A surface where β-strands meet a helix poses a mixed chemical problem. Its nonpolar side chains favor burial, while its charged groups and exposed backbone need polar partners if they are to give up water. Here such a site, on a Bos d 2-like allergen from the mole Talpa occidentalis, was paired with a 72-residue minibinder. All structures and binding outcomes below were predicted by computer, and none was measured.

Target sequence: MISGEWRTQYIVSTNASMTDEGGPLRVYVREFTCDSKCEAVTVSFYVKTPECQLLSVVGTLTSDDIYTTDFSGQNYFQFLHVSKDFMVIYIKNVNGDSVTEIMEAFARKQETLTDQQVDAYYRMSERRGISPQNAQYIPPNDICPQ

Starting binder: LSRLALGRLSVDGLTFEDFVERYRALKAAGDDSLAADEALFYYVLNKDDPGFPENVKFATSEEFEAYVDRYQ

In silico complex, binder last:
Amino acid sequence: MISGEWRTQYIVSTNASMTDEGGPLRVYVREFTCDSKCEAVTVSFYVKTPECQLLSVVGTLTSDDIYTTDFSGQNYFQFLHVSKDFMVIYIKNVNGDSVTEIMEAFARKQETLTDQQVDAYYRMSERRGISPQNAQYIPPNDICPQ
Amino acid sequence: LSRLALGRLSVDGLTFEDFVERYRALKAAGDDSLAADEALFYYVLNKDDPGFPENVKFATSEEFEAYVDRYQ
């Protein structure tokens, strides 16, 4: 269910300079791949600086349903919701003294989210203290190879 | 095994009664934050489905969670 092609639909964070276009946490997701027990998750994504570059990281599961990986600092992420066509991930990035909390929503390749799915993402972001009014819709800006 | 691997990946296709049992298990384990997260997703994604409780169909997700918590 987690594995396969995914496309970033929305990003909202506590620090827009990190997640805005050109920021060190601005990524365009392409694929999640679990190992057999989903204890290691490989995330494939583009960064644009200014050319698109395909990268991957491996998130390793801890005993607390939290995955950790290194990318522009230390990252701790949780799958808050996973279905066949909708995924919501919470991310905490720590880079030196800087902490950025992020909520991301994903759809499958060439699909969009329903109004109900977007509403659930907004409400979950608000519950975590991250104003959904600042959420960015990513697909118009994702000009990297599909 | 993570809770995600043990069936916490989706609330799609759960009947209301199946969701109540999952919610109760989370609460009994002391996982109140996860229980609240799952109640929000279940409510928002399923409130228009047949079989969803009529008396909370137009509630808030918080009112839905309170209903689940008291469900007999």

The binder's third helix lay against both the strands and the helix of the target. Each mutant was made from, and compared with, the best design so far, called the reference. Mutated residues always belong to the binder.

## Mutant 1: position 44

Leucine was put in place of Val44, which rested against Asp119, Ala120 and Arg123 on the target helix. The mutant ranked lower than the starting design. No reliable binding arrangement emerged, so the contacts could not show why a slightly longer side chain did worse.

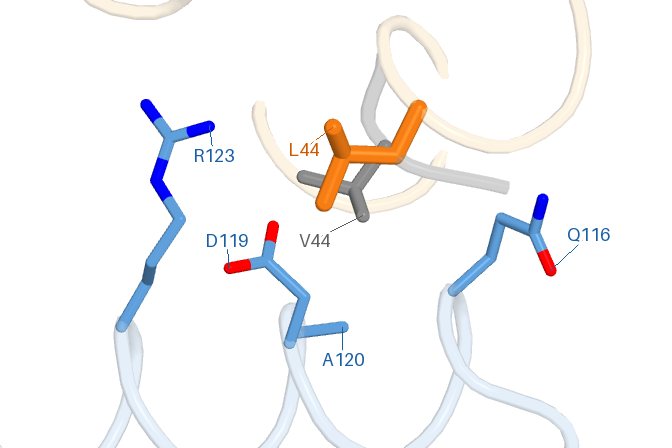
Leucine in place of Val44 near target Asp119, Ala120 and Arg123, with the old side chain gray, the new one orange and target residues blue. The close-ups each come from a single predicted structure, whose polar contacts are dashed; the text counts only contacts that most of the models share.

## Mutant 2: position 36

Ala36 only grazed target Arg127. With glutamate in its place, the binder underperformed in silico, and its placement became uncertain. Glutamate can pair with arginine, but a nearby opposite charge was apparently not enough.

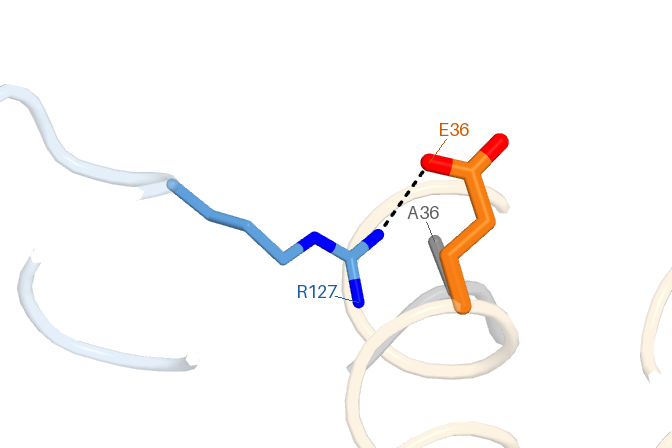
Glutamate in place of Ala36, beside target Arg127.

## Mutant 3: positions 34, 40 and 44

This mutant had arginine in place of Leu34, phenylalanine in place of Leu40 and leucine in place of Val44. Leu34 had made no lasting target contact, Leu40 had lain against target Arg123, Met124 and Arg127, and Val44 against target Asp119, Ala120 and Arg123. The combination ranked far higher and became the reference, with all three mutations carried forward.

Arg34 donated a hydrogen bond to the backbone of target Phe79. Phe40 kept the same partners, offering a flat ring to the methionine and the arginine stems. Leu44 touched target Ala120 and Arg123 and formed a backbone hydrogen bond with target Gln116. Elsewhere, binder Val11 paired its backbone with that of target Val82, and binder Asp12 bonded to the backbone of target Lys84, while binder Arg3 and Leu4 each lost a contact. No single mutation could be credited, and since Leu44 alone had ranked lower, its effect seemed to depend on its neighbors.

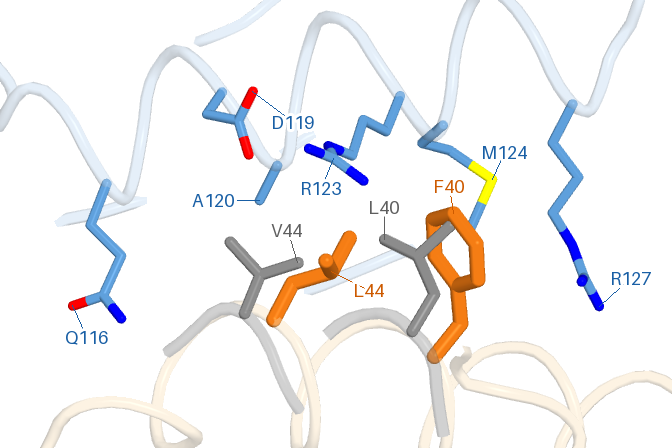
Phenylalanine in place of Leu40 and leucine in place of Val44, with target Gln116, Ala120, Arg123, Met124 and Arg127.

## Mutant 4: positions 37, 44 and 62

Glutamate was put in place of Asp37, isoleucine in place of Leu44 and arginine in place of Glu62. Asp37 had touched target Met124 and formed a salt bridge with target Arg128, Leu44 had met target Gln116, Ala120 and Arg123, and Glu62 had paired with target Arg127. The mutant fell far below the reference.

Glu37 preserved the aspartate's contacts, but Arg62 found no stable partner, and positions 44 and 45 both lost their hydrogen bonds to target Gln116. The charge reversal and the disturbed helix contacts may both have contributed.

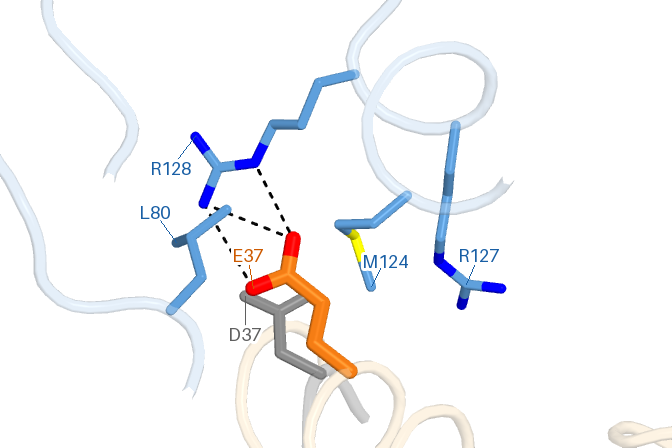
Glutamate in place of Asp37, with target Leu80, Met124, Arg127 and Arg128.

## Mutant 5: position 41

Phe41 sat between the target's strands and helix, touching Leu80, His81, Val88, Ala120 and Met124. Valine in its place ranked far lower and gave no dependable model of the complex. The smaller side chain probably could not span this largely nonpolar pocket.

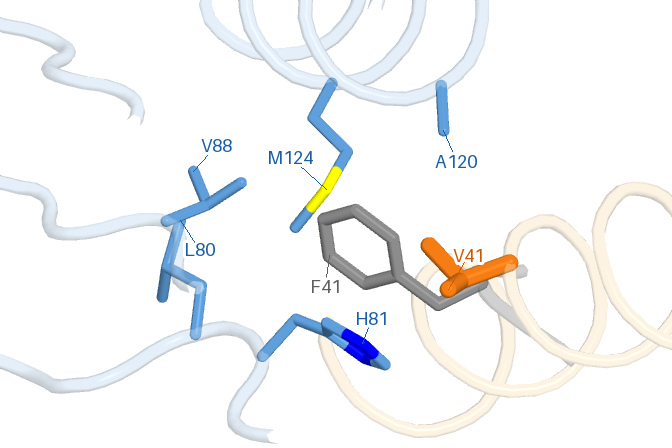
Valine in place of Phe41, among target Leu80, His81, Val88, Ala120 and Met124.

## Mutant 6: positions 12, 41 and 45

The mutations were glutamate in place of Asp12, asparagine in place of the pocket residue Phe41 and isoleucine in place of Leu45. Asp12 had contacted target Ser83 and Lys84, and Leu45 had touched target His81, Phe86, Gln116, Gln117 and Ala120. This binder underperformed by a wide margin in silico and could not be placed with confidence. Losing the ring at 41 might have sufficed, leaving the other mutations hard to judge.

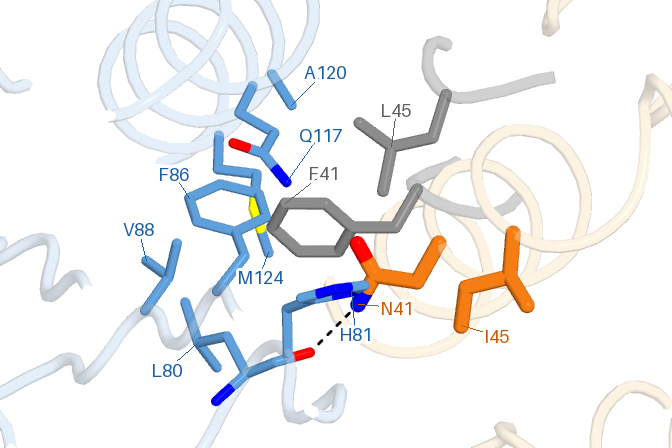
Asparagine in place of Phe41 and isoleucine in place of Leu45, near target Leu80, His81, Phe86, Ala120 and Met124.

## Mutant 7: position 34

Aspartate was put in place of Arg34, the hydrogen-bond donor to the backbone of target Phe79. The ranking dropped sharply, and no convincing complex was predicted. A short carboxylate cannot donate that bond, and nearby target Asp65 may also have repelled it.

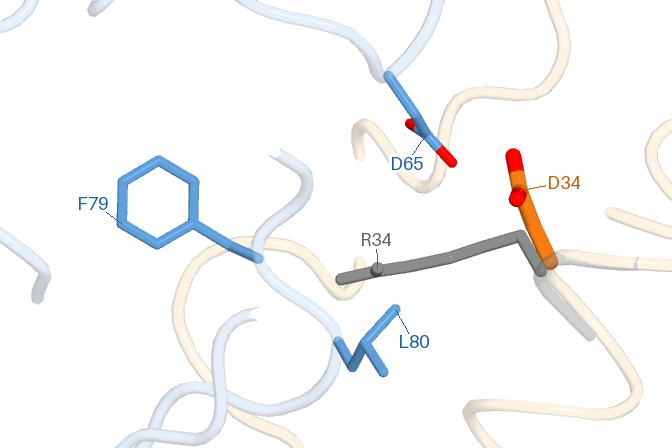
Aspartate in place of Arg34, overlaid on the reference pose, with target Asp65, Phe79 and Leu80.

## Mutant 8: positions 4, 44 and 45

Valine went in place of Leu4, which touched target Leu61, and alanine in place of both Leu44 and Leu45, which lay on the target helix around Gln116 and Ala120. The result ranked lower than the reference.

The binder shifted, bringing Val4 against target Cys38, Tyr67 and Phe79. Ala44 only brushed target Gln116, Ala45 had no persistent contact, and binder Val11 lost its backbone pairing. The new contacts apparently did not make up for those lost.

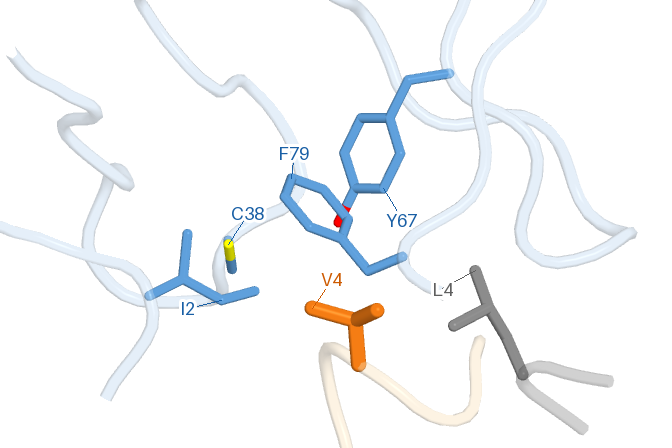
Valine in place of Leu4, with the old binder overlaid on the new pose, near target Ile2, Cys38, Tyr67 and Phe79.

## Mutant 9: positions 4, 9 and 47

This mutant combined arginine in place of Leu4, alanine in place of Leu9 and histidine in place of Lys47. Leu4 had touched target Leu61, Leu9 had covered target Ile2, Phe79 and Val82, and Lys47 had no regular partner. It ranked far lower, with its position on the target unresolved. The loss of nonpolar packing from both leucines was a plausible cause.

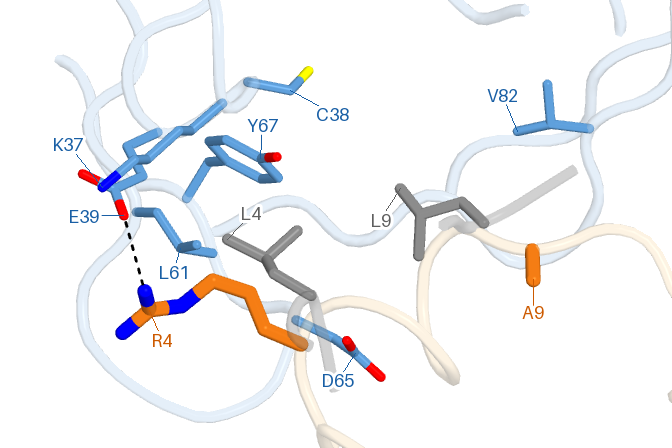
Alanine in place of Leu9 and arginine in place of Leu4, near target Leu61, Asp65, Tyr67 and Val82.

## Mutant 10: positions 10, 41 and 47

Phenylalanine was put in place of Ser10, asparagine in place of Phe41 and histidine in place of Lys47. Ser10 had bonded to the backbone of target Met1, Phe41 had filled the pocket, and Lys47 had stayed clear of the target. In silico, the mutant greatly underperformed.

Phe10 reached target His81, and His47 skimmed target Gln116. Asn41 bonded to the backbone of target Leu80 but packed only against target Met124. Binder Val11 and Arg34 lost their hydrogen bonds to the strand. A small polar group seemed a poor exchange for a buried ring, although it was not tested alone.

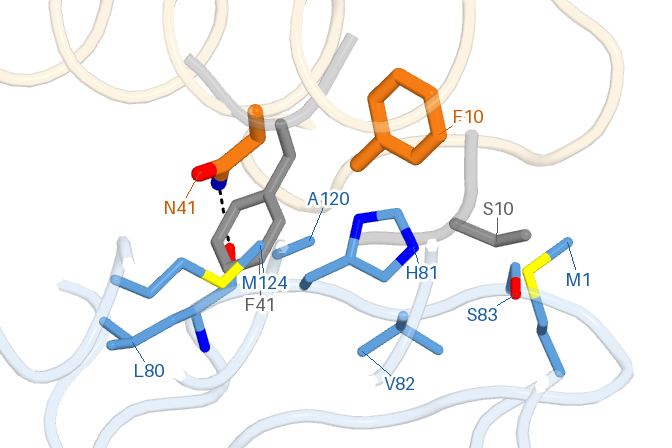
Asparagine in place of Phe41 and phenylalanine in place of Ser10, with target Met1, Leu80, His81 and Met124.

## Mutant 11: position 44

Leu44 lay over target Ala120 and Arg123 and bonded through backbone to target Gln116. With asparagine in its place, the design ranked far lower and lacked a trustworthy bound structure. Asparagine approaches leucine in size, so its polarity, or its weaker tendency to form helix, was the likelier problem.

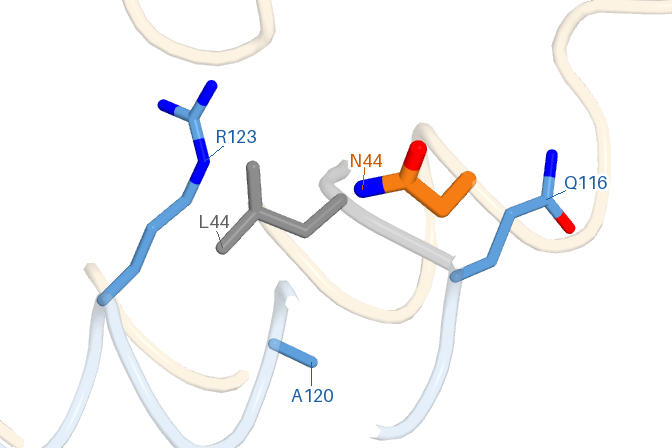
Asparagine in place of Leu44, beside target Gln116, Ala120 and Arg123.

## Mutant 12: position 49

Alanine was put in place of Asp49, a loop residue with no sustained target contact. The mutant outperformed the reference in silico and replaced it. Ala49 had no target partner either, so direct contacts did not explain the gain. An effect on the loop's shape or the binder's charge was possible.

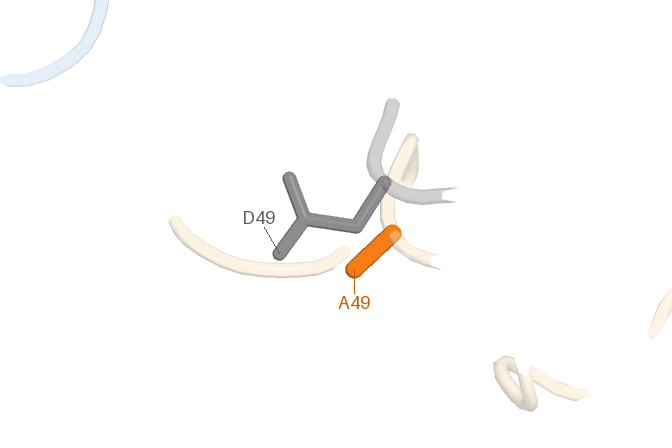
Alanine in place of Asp49, with no target residue close enough to be drawn.

## Mutant 13: position 40

Phe40 lay across target Arg123, Met124 and Arg127. Putting isoleucine in its place sent the ranking far lower. Ile40 touched the same residues, but the binder shifted, and although Ser10 gained a hydrogen bond, Asp12 and Leu45 lost theirs to target Lys84 and Gln116. The flat ring probably seated the binder in a way that a branched aliphatic group could not.

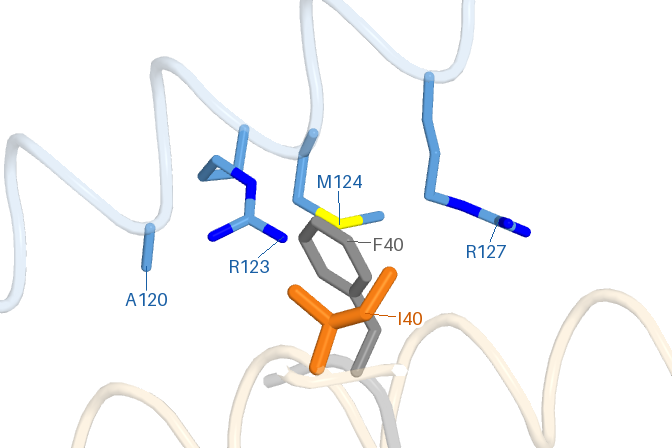
Isoleucine in place of Phe40, with target Ala120, Arg123, Met124 and Arg127.

## Mutant 14: positions 12, 34 and 44

Here glutamate stood in place of Asp12, aspartate in place of Arg34 and methionine in place of Leu44. Asp12 had contacted target Ser83 and Lys84, and Leu44 target Gln116, Ala120 and Arg123. In the current reference, Arg34 bonded to the backbones of target Phe79 and Leu80 and formed a salt bridge with target Asp65.

The mutant ranked far lower, and no clear binding mode was found. Asp34 had been costly by itself, so little could be concluded about the other two mutations.

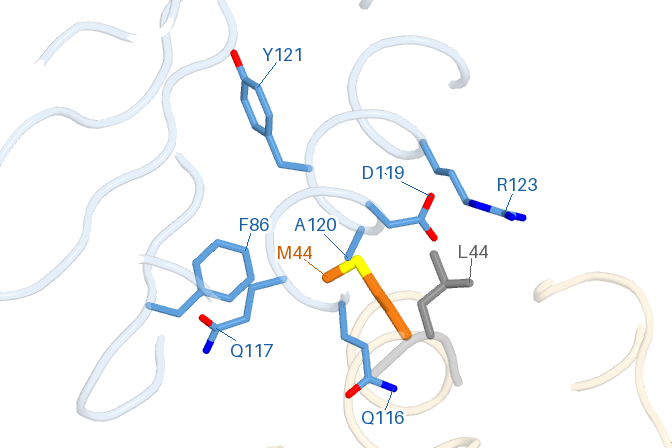
Methionine in place of Leu44, overlaid on the reference pose, near target Gln116, Ala120 and Arg123.

## Mutant 15: positions 37, 44 and 45

Serine was put in place of Asp37, the partner of target Met124 and Arg128. Arginine went in place of Leu44, beside target Ala120 and Arg123, and tyrosine in place of Leu45, beside target His81 and Phe86. The design underperformed heavily in silico, and its docking was uncertain. Removing an acid and adding a base opposite an arginine-rich helix probably hurt, and the tyrosine may have been too bulky.

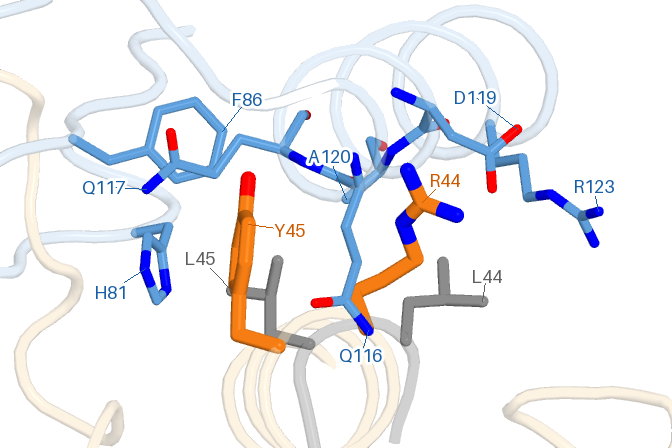
Tyrosine in place of Leu45 and arginine in place of Leu44, overlaid on the reference pose, near target His81, Phe86, Ala120 and Arg123.

## Mutant 16: positions 12, 44 and 45

The mutant carried valine in place of Asp12, glutamine in place of Leu44 and tyrosine in place of Leu45. The aspartate had bonded to the backbone of target Lys84, and both leucines had contacted target Gln116 and Ala120. It ranked well below the reference, a large loss.

The binder moved, and neither Val12 nor Gln44 held on to the target. Tyr45 packed against and hydrogen-bonded to target His81, but binder Phe40 lost target Met124 and Arg127. The new bond seemingly could not offset the lost packing.

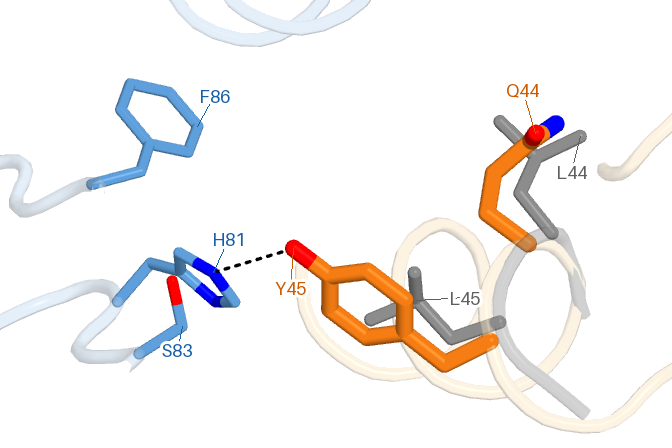
Tyrosine in place of Leu45 and glutamine in place of Leu44, with the old binder overlaid on the new pose, near target His81, Ser83 and Phe86.

## Mutant 17: positions 9, 40 and 44

Glycine was put in place of Leu9, tyrosine in place of Phe40 and valine in place of Leu44. Leu9 had covered target Phe79 and Val82, Phe40 target Arg123, Met124 and Arg127, and Leu44 target Ala120 and Arg123. The outcome was a far lower rank.

In a displaced arrangement, Gly9 paired its backbone with target Val82, Tyr40 lay on target Ala120 and Arg123, and Val44 scarcely reached target Gln116. Binder Asp12 and Arg34 lost their bonds to target Lys84 and Phe79. The displacement probably mattered, but it could not be traced to one mutation.

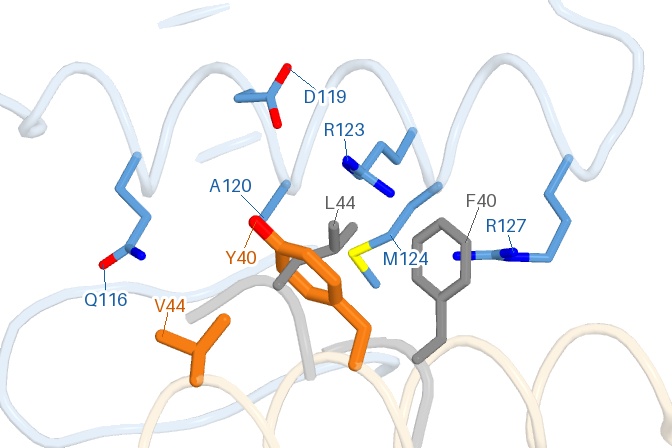
Tyrosine in place of Phe40 and valine in place of Leu44, with target Gln116, Ala120, Arg123, Met124 and Arg127.

## What the predictions favored

Mutant 12 was the best design overall. It differed from the start at Arg34, Phe40, Leu44 and Ala49, ranked far higher, and had a confidently predicted interface.

Final binder: LSRLALGRLSVDGLTFEDFVERYRALKAAGDDSRAADEAFFYYLLNKDAPGFPENVKFATSEEFEAYVDRYQ

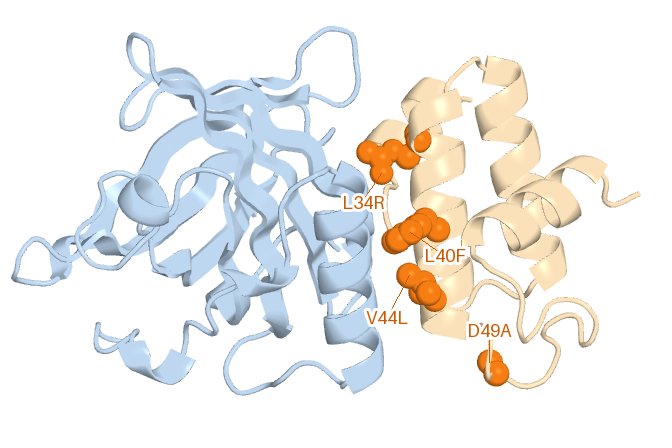
The final complex, with the target pale blue, the binder pale orange and side chains that differ from the start shown as orange spheres.

The predictions favored a nonpolar center on the binder's third helix. It comprised a large ring at 41 for the pocket between target Leu80, Val88 and Met124, phenylalanine at 40 across target Arg123, Met124 and Arg127, and leucines at 44 and 45 around target Ala120. Single mutations supported positions 40, 41 and 44, although leucine at 44 was favored only alongside Arg34 and Phe40.

Around this center, the preferred design placed a long, positive hydrogen-bond donor at 34, facing target Asp65 and the backbone of target Phe79 and Leu80. Acids at 37 and 62 met target Arg128 and Arg127, while binder Leu9, Val11 and Asp12 followed the target from Phe79 to Lys84. These acids and loop residues, like Leu45, were changed only in combinations, so their individual importance remained less certain. Alanine was preferred to aspartate at 49, without any direct contact.

The predictions argued against small or polar side chains at 41, polar ones at 44, isoleucine at 40, and acids at 34 or 36. They also disfavored the mutants that gained new contacts while shifting the binder out of its joint fit to the strands and helix.